How does a small protein grip a surface that mixes an exposed strand edge with both oily and charged side chains? Backbone groups need hydrogen-bond partners, nonpolar groups favor burial, and charges are costly to take out of water. That is the problem posed by this site on a thioesterase from Actinomycetota. Nothing here comes from an assay: a model predicts every structure and every effect on binding.

Target sequence: MAMTPHFSCDSEVYFDELDVNGVLHNSRYAVHVERALTAWFEAAGRGWRDPRDRHEDIVYAVREFTAEFLAPVTAPTVLRVDLRLDRVGRTSAVHRWRCSDAGVVVARGQRAIVKIDPATGTAKPWTGWFRSLVSSEV

Starting minibinder: SREERLRAALLEAFRASARREGVELSPATEAAFRRLVEQAMEYLAVQYALYPGVRGVTLFFYHRADDGRHVQLRIEVLQQ

Here is the predicted structure of the unmutated complex.
């Protein structure tokens, strides 16, 4: 299914991510998707790099994954990772994700997260900042 | 073992998907399914290591059967 991304980044695939058959392990796509969401937060000015300046909306737990493995990646390369915030609840969100190698979609899926208050371990509402990541002027 | 039981359940899920799609099972297809089972087990291990609170993982594997049809193999793993 076609997807208009809200954020895209490049994610390097290194030699050691390939299995004994020379193919990128299906398990590695979750890592590339996690890195892409982190990159999105960083691009928006809020990341994990500074421990004293971590926005509350970048602290979350993953609730669910879906993944479709459509074509192999057979060499070190640079994946294009596309993300779209597909659904937003009060404390939860679902991103659609898509990985492409040289313009070919190799994997895609969804990732459900819940914002977590680190002091209490309970779910917490997203702020306007989180919702603004995909806002456009009207 | 729990691992052996999971492996057997995953293989049966791939076979059930083939039956649902009307795909003939050959020794080559069975060998391919065993390979897909190992990929699924590795994926689940990584998910639980990265996200210990994960309650569900849904996987779709596209496998080209010997007759040329693509079989979409759906696997859903839920923590109780």
């Amino acid at each position: 299914m076609a997807m208009t991304p809200h954020f895209s980044c490049d994610s390097e695939v290194y030699f050691d991510e390939l299995d004994v058959n020379g193919v990128l392990h299906n398990s590695r796509y979750a890592v590339h998707v996690e890195r892409a969401l982190t990159a999105w937060f960083e691009a928006a000015g809020r990341g994990w790099r500074d421990p004293r300046d971590r926005h509350e909306d970048i602290v979350y737990a993953v609730r669910e994954f879906t993944a479709e493995f459509l074509a192999p990646v057979t060499a070190p390369t640079v994946l294009r990772v596309d993300l779209r915030l597909d659904r937003v609840g009060r404390t939860s969100a679902v991103h659609r994700w898509r990985c492409s190698d040289a313009g070919v979609v190799v994997a895609r899926g969804q990732r459900a997260i819940v914002k977590i208050d680190p002091a209490t371990g309970t779910a917490k509402p997203w702020t306007g900042w989180f919702r603004s990541l995909v806002s456009s002027e009207v | 073992s729990r691992e052996e039981r999971l492996r057997a359940a995953l293989l049966e899920a791939f076979r059930a998907s083939a039956r649902r799609e009307g795909v003939e099972l050959s020794p080559a297809t069975e060998a391919a399914f065993r390979r897909l089972v190992e990929q699924a087990m590795e994926y689940l291990a990584v998910q639980y290591a990265l996200y210990p609170g994960v309650r569900g993982v849904t996987l779709f594997f596209y496998h080209r059967a010997d007759d040329g049809r693509h079989v979409q193999l759906r696997i859903e793993v839920l923590q109780q």

The 80-residue binder meets the site with its second helix, its first strand and the loop between them. Each candidate is made from, and compared with, the parent sequence, meaning the best design so far.

What happens when Y51L and F60H are made together? The binder's loop residue Y51 hydrogen-bonds to target E34 and R111 and touches V62 and F65. On the binder's strand, F60 pairs its backbone with target A67 and F69 and rests against E68.

Result: Predicted affinity falls steeply, and the binder cannot be placed reliably. Losing the tyrosine's hydrogen bonds may contribute, but the two mutations are not separated.

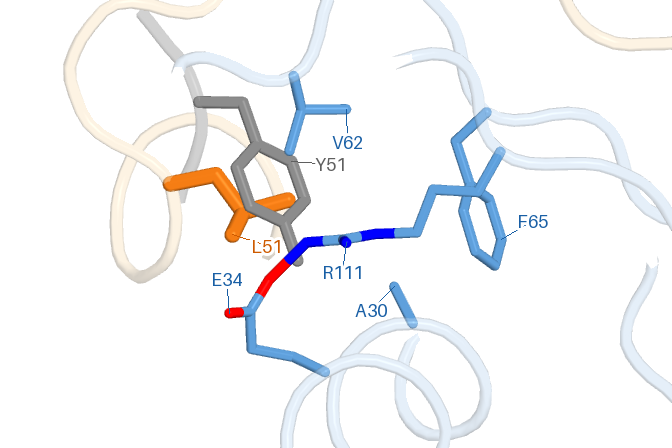
Y51L beside target A30, E34, V62, F65 and R111, with the old side chain gray, the new one orange and target residues blue. Only one of the repeated predictions is pictured each time, with dashes for its possible hydrogen bonds; the discussion ignores those that don't recur across predictions.

How does the binder's strand respond to G56R with Y62P? G56 makes a backbone hydrogen bond to target F65, while Y62 lies against target E68 and L70.

Result: This candidate is far superior by the score and becomes the parent sequence. R56 pairs with the backbone of target R63 and F65 and forms a salt bridge with E64; P62 touches target F69. Charge pairing and a longer backbone seam are plausible reasons, though the proline may share the credit.

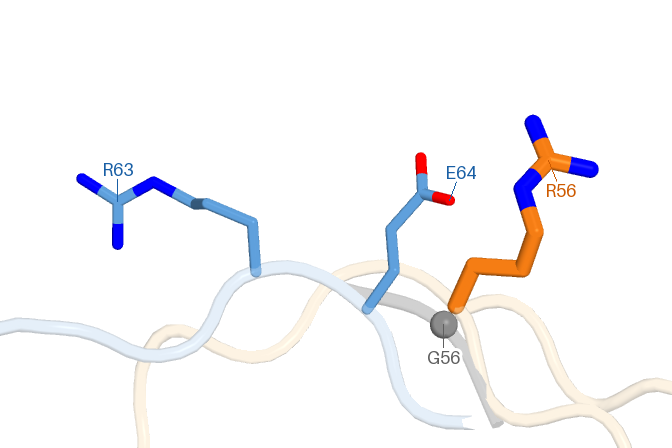
G56R with target R63 and E64.

Does Q47I, in the binder's second helix, make a difference? The glutamine leans on target F65.

Result: Predicted affinity holds about level, and the parent sequence stays. I47 still meets F65, and binder L50 gains contact with target A30, without evident benefit.

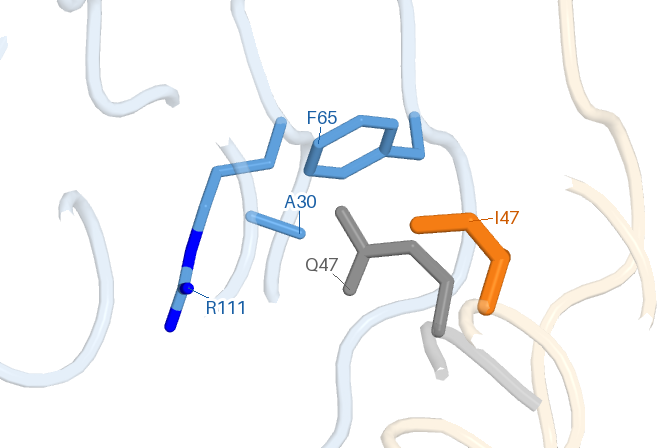
Q47I with target A30, F65 and R111.

What about R35K with Y51I? Binder R35 has no lasting contact with the target, while Y51 here hydrogen-bonds to target E34 and touches V62.

Result: The candidate is far inferior by the score. K35 stays clear of the target and binder Q72 now touches target E68. I51 keeps V62 but loses E34, the likelier source of the drop.

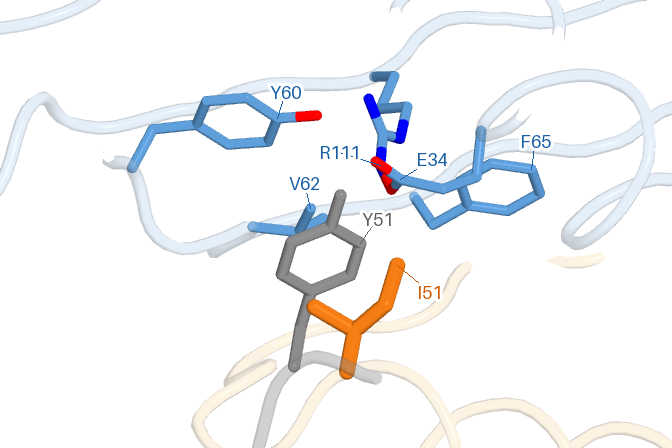
Y51I with target E34, Y60, V62, F65 and R111.

Where do R56P and F61Y lead? Binder R56 holds target R63 and F65 through its backbone and E64 through its charge, and binder F61 sits against target F69.

Result: Predicted affinity falls sharply, with no dependable model of the complex. Proline has neither a backbone NH nor a charge, so it probably disrupts both interactions, although F61Y may also cost something.

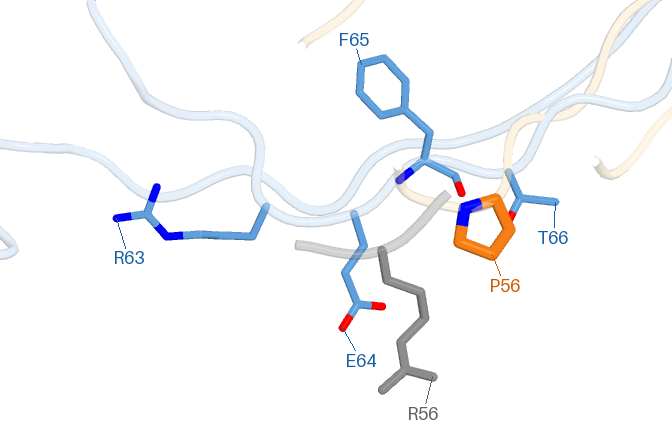
R56P, overlaid on the parent sequence's pose, with target R63, E64, F65 and T66.

How do the nonpolar swaps V46L and L59I fare? In the binder's helix, V46 touches target S27; in its strand, L59 touches target A67.

Result: By the score, the pair is much inferior. L46 still meets S27, and I59 meets target F69. These contacts do not explain so large a loss.

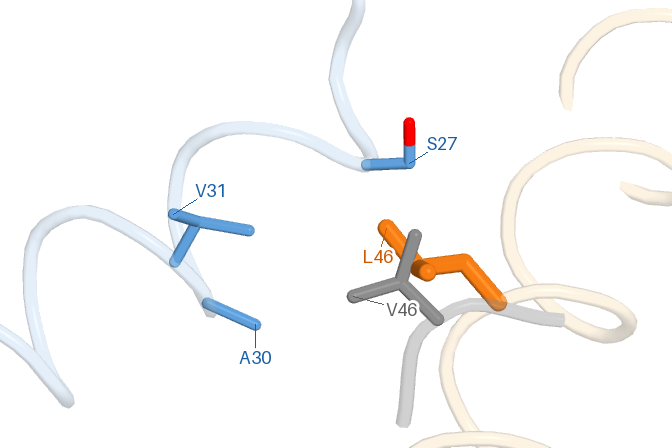
V46L with target S27, A30 and V31.

What does Y51V do alone? The binder's tyrosine hydrogen-bonds to target E34 and lies against both E34 and V62.

Result: Predicted affinity falls a long way. V51 retains only V62. This time the loss belongs to position 51, suggesting that a short nonpolar side chain cannot replace one that reaches the glutamate and bonds with it.

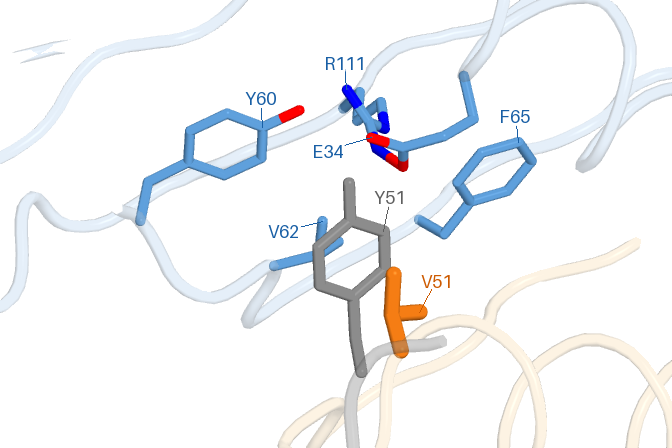
Y51V with target E34, Y60, V62, F65 and R111.

And R35L with V54Y? Binder R35 makes no steady contact, whereas the loop's V54 touches target V62 and shares a backbone hydrogen bond with it.

Result: This candidate is far inferior by the score, and its binding position is uncertain. A bulky ring may crowd the loop, but an effect of R35L cannot be excluded.

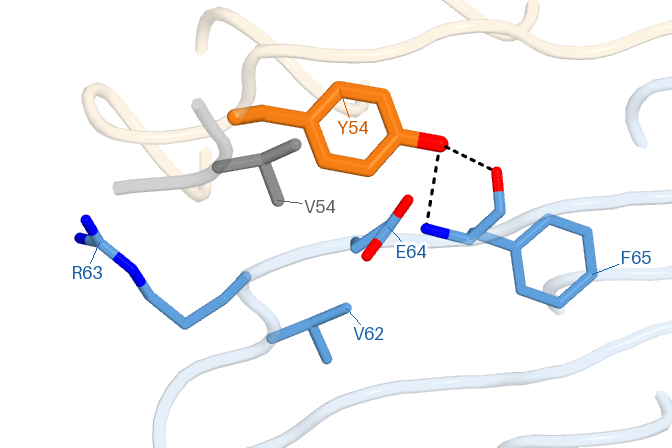
V54Y with target V62, R63, E64 and F65.

What follows from Y43T? This tyrosine projects from the binder's helix onto target S27, A67 and F69.

Result: Predicted affinity rises, and Y43T joins the parent sequence. T43 only grazes target N26, S27 and F69, so added contact is not the explanation. Perhaps a smaller side chain lets the surrounding interface settle more comfortably.

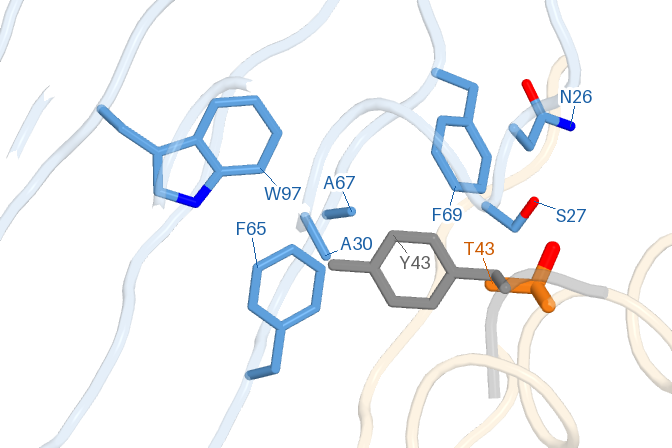
Y43T with target N26, S27, A30, F65, A67, F69 and W97.

How does Y51R compare? In this parent sequence, the tyrosine hydrogen-bonds to target E34 and R111 and contacts V62.

Result: The two are about equal by the score, so tyrosine stays. R51 forms a salt bridge with target E34, hydrogen-bonds to target Y60 and keeps V62, but sits near the positive R111. Nearby contacts also shift. Attraction and repulsion may roughly cancel, and the outcome supports the idea that a polar link to E34 matters.

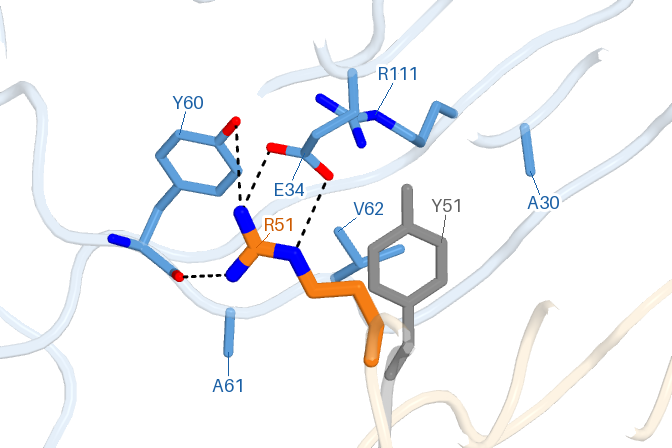
Y51R with target A30, E34, Y60, A61, V62 and R111.

What is the effect of F60A? Binder F60 pairs with the backbone of target A67 and F69 and touches E68.

Result: Predicted affinity is essentially unchanged, and the mutation is not kept. A60 preserves all those contacts. Binder R74 gains a salt bridge to target E68, while binder E42 stops leaning on target H25. Position 60 seems to work mainly through its backbone.

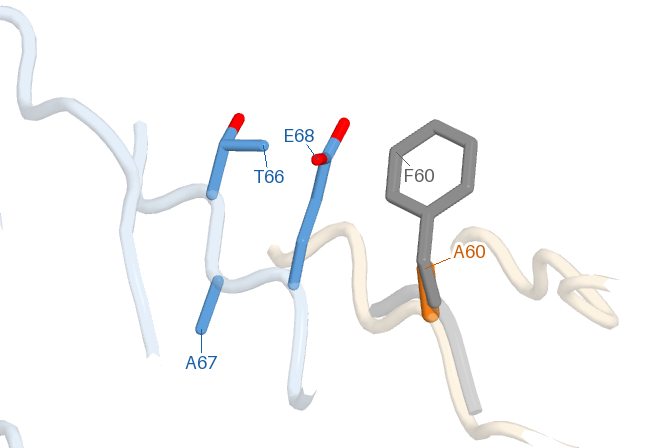
F60A with target T66, A67 and E68.

What comes of combining V46S and T58F? Binder V46 meets target S27, and binder T58 lies against target T66 while pairing with the backbone of F65 and A67.

Result: Predicted affinity falls heavily, and no trustworthy arrangement emerges. A ring might obstruct strand pairing, or serine might weaken the helix's packing; the pair cannot tell us which.

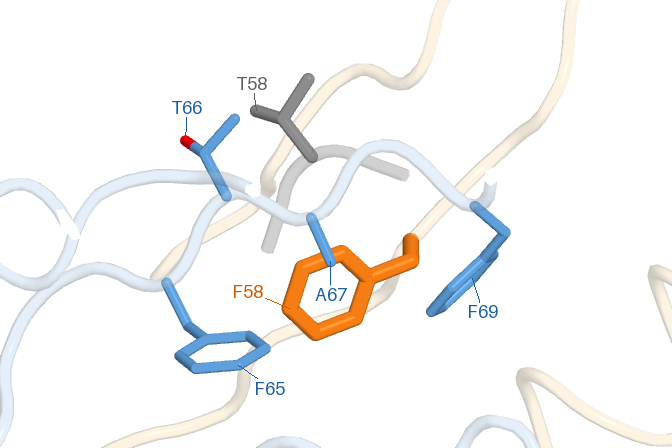
T58F, overlaid on the parent sequence's pose, with target F65, T66, A67 and F69.

How about F61M with Q72Y? Binder F61 rests on target F69, and Q72, from the binder's second strand, hydrogen-bonds to that residue's backbone.

Result: The candidate proves far inferior by the score. M61 only brushes target N26 and F69, and Y72 trades the hydrogen bond for contact with target L70. Both loosen the hold on F69, a likely cause of the loss.

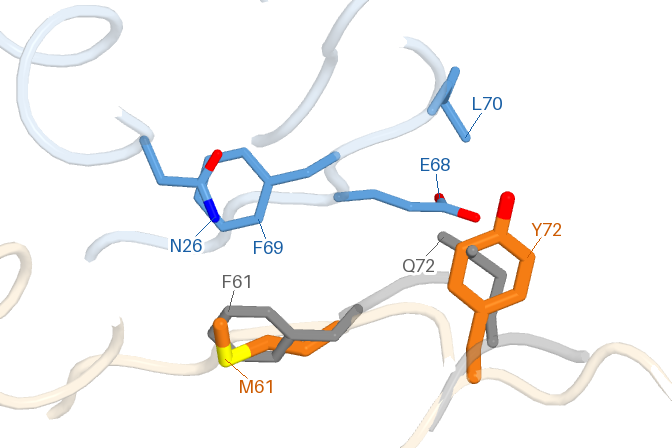
Q72Y and F61M with target N26, E68, F69 and L70.

What does L59W change? The binder's leucine now sits against target F69.

Result: Predicted affinity falls. W59 still meets F69, but binder E42 no longer rests against target H25. The larger ring may nudge the neighboring helix out of place.

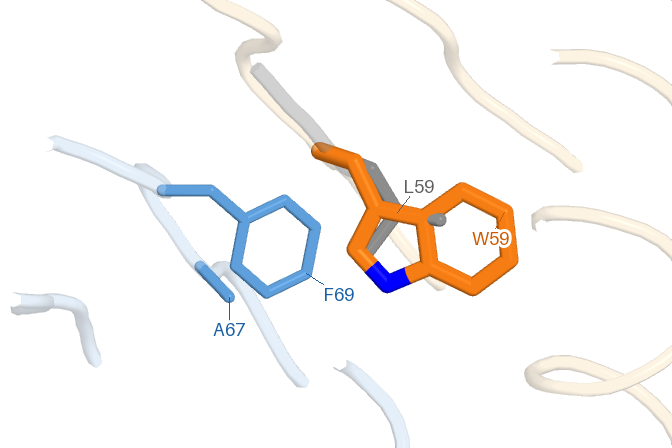
L59W with target A67 and F69.

What if F33L accompanies Q47I? Both lie in the binder's second helix, where F33 has no regular target contact and Q47 touches target F65.

Result: The combination is superior by the score, and both mutations enter the parent sequence. L33 remains off the interface, I47 keeps F65, and binder L50 gains contact with target E34. Since Q47I alone is neutral on an earlier background, F33L may help by adjusting the binder's own packing, but it is not tested separately.

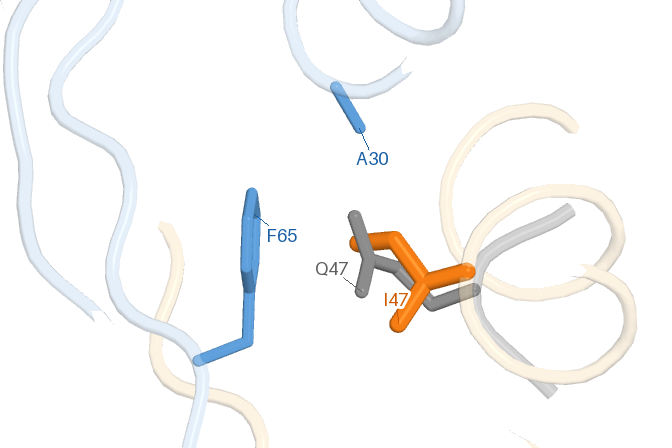
Q47I with target A30 and F65.

Does Q79R matter? This glutamine in the binder's second strand has no consistent partner on the target.

Result: Predicted affinity stays about where it is, and the parent sequence stands. R79 finds no partner either, which probably explains the tie.

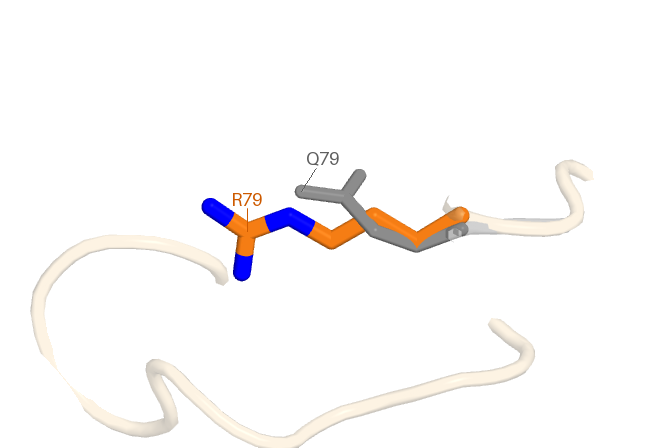
Q79R, with no target residue near enough to draw.

What do T43Y and G53H do together? Binder T43 touches target S27 and F69, and the loop's G53 hydrogen-bonds through its backbone to target R63.

Result: Predicted affinity falls markedly. Y43 contacts target N26, S27, F65 and F69, while H53 loses the hydrogen bond and merely skims target A61, V62 and R63. Restoring tyrosine undoes an earlier gain, and histidine may also disfavor a loop shape that glycine allows.

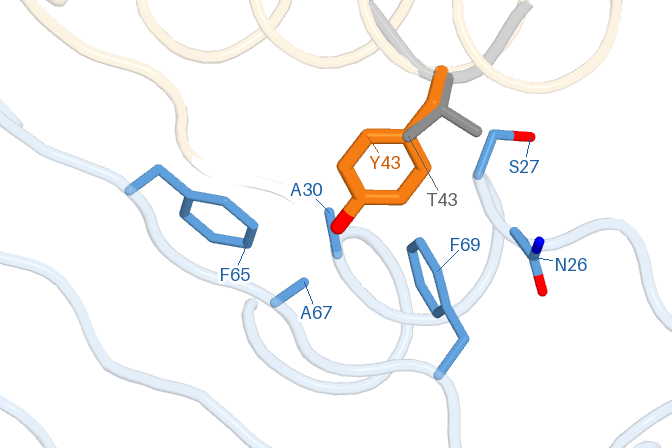
T43Y with target N26, S27, A30, F65, A67 and F69.

The best design overall carries F33L, Y43T, Q47I, G56R and Y62P. It is far superior to the start by the score, and its interface is predicted with confidence.

Final sequence: SREERLRAALLEAFRASARREGVELSPATEAALRRLVEQAMETLAVIYALYPGVRRVTLFFPHRADDGRHVQLRIEVLQQ

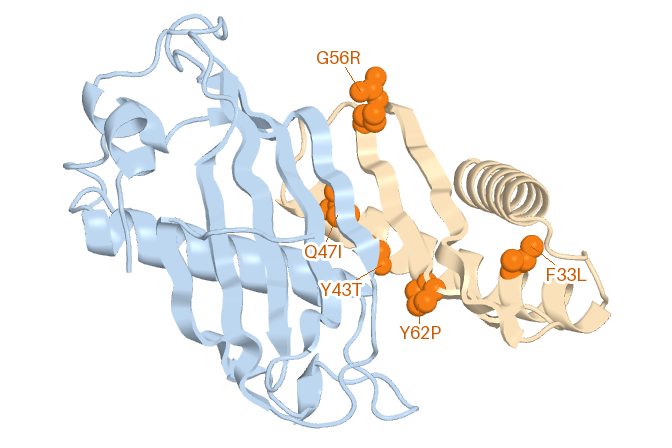
The whole final complex, with the target pale blue, the binder pale orange and side chains that differ from the start as orange spheres.

The predictions favor a binder whose loop and strand pair with the target's backbone from V62 to F69, through binder positions 54, 55, 56, 58 and 60. Arginine at 56, opposite target E64, is favored together with proline at 62, while 60 accepts phenylalanine or alanine. Position 51 calls for a long side chain with a polar tip that reaches target E34, either tyrosine or arginine. Around target F69, the preferred binder residues are a small T43, nonpolar L59 and F61, and hydrogen-bonding Q72. Isoleucine at 47 covers target F65, with a gain seen only alongside L33. Binder Q39 and E42 hydrogen-bond to target N26 and H25, though neither is varied.

The predictions argue against short nonpolar residues at 51, tyrosine at 43 and tryptophan at 59. With less certainty, because these mutations come in pairs, they also discourage proline at 56, rings at 53, 54 or 58, and the replacements tried for V46, F61 and Q72.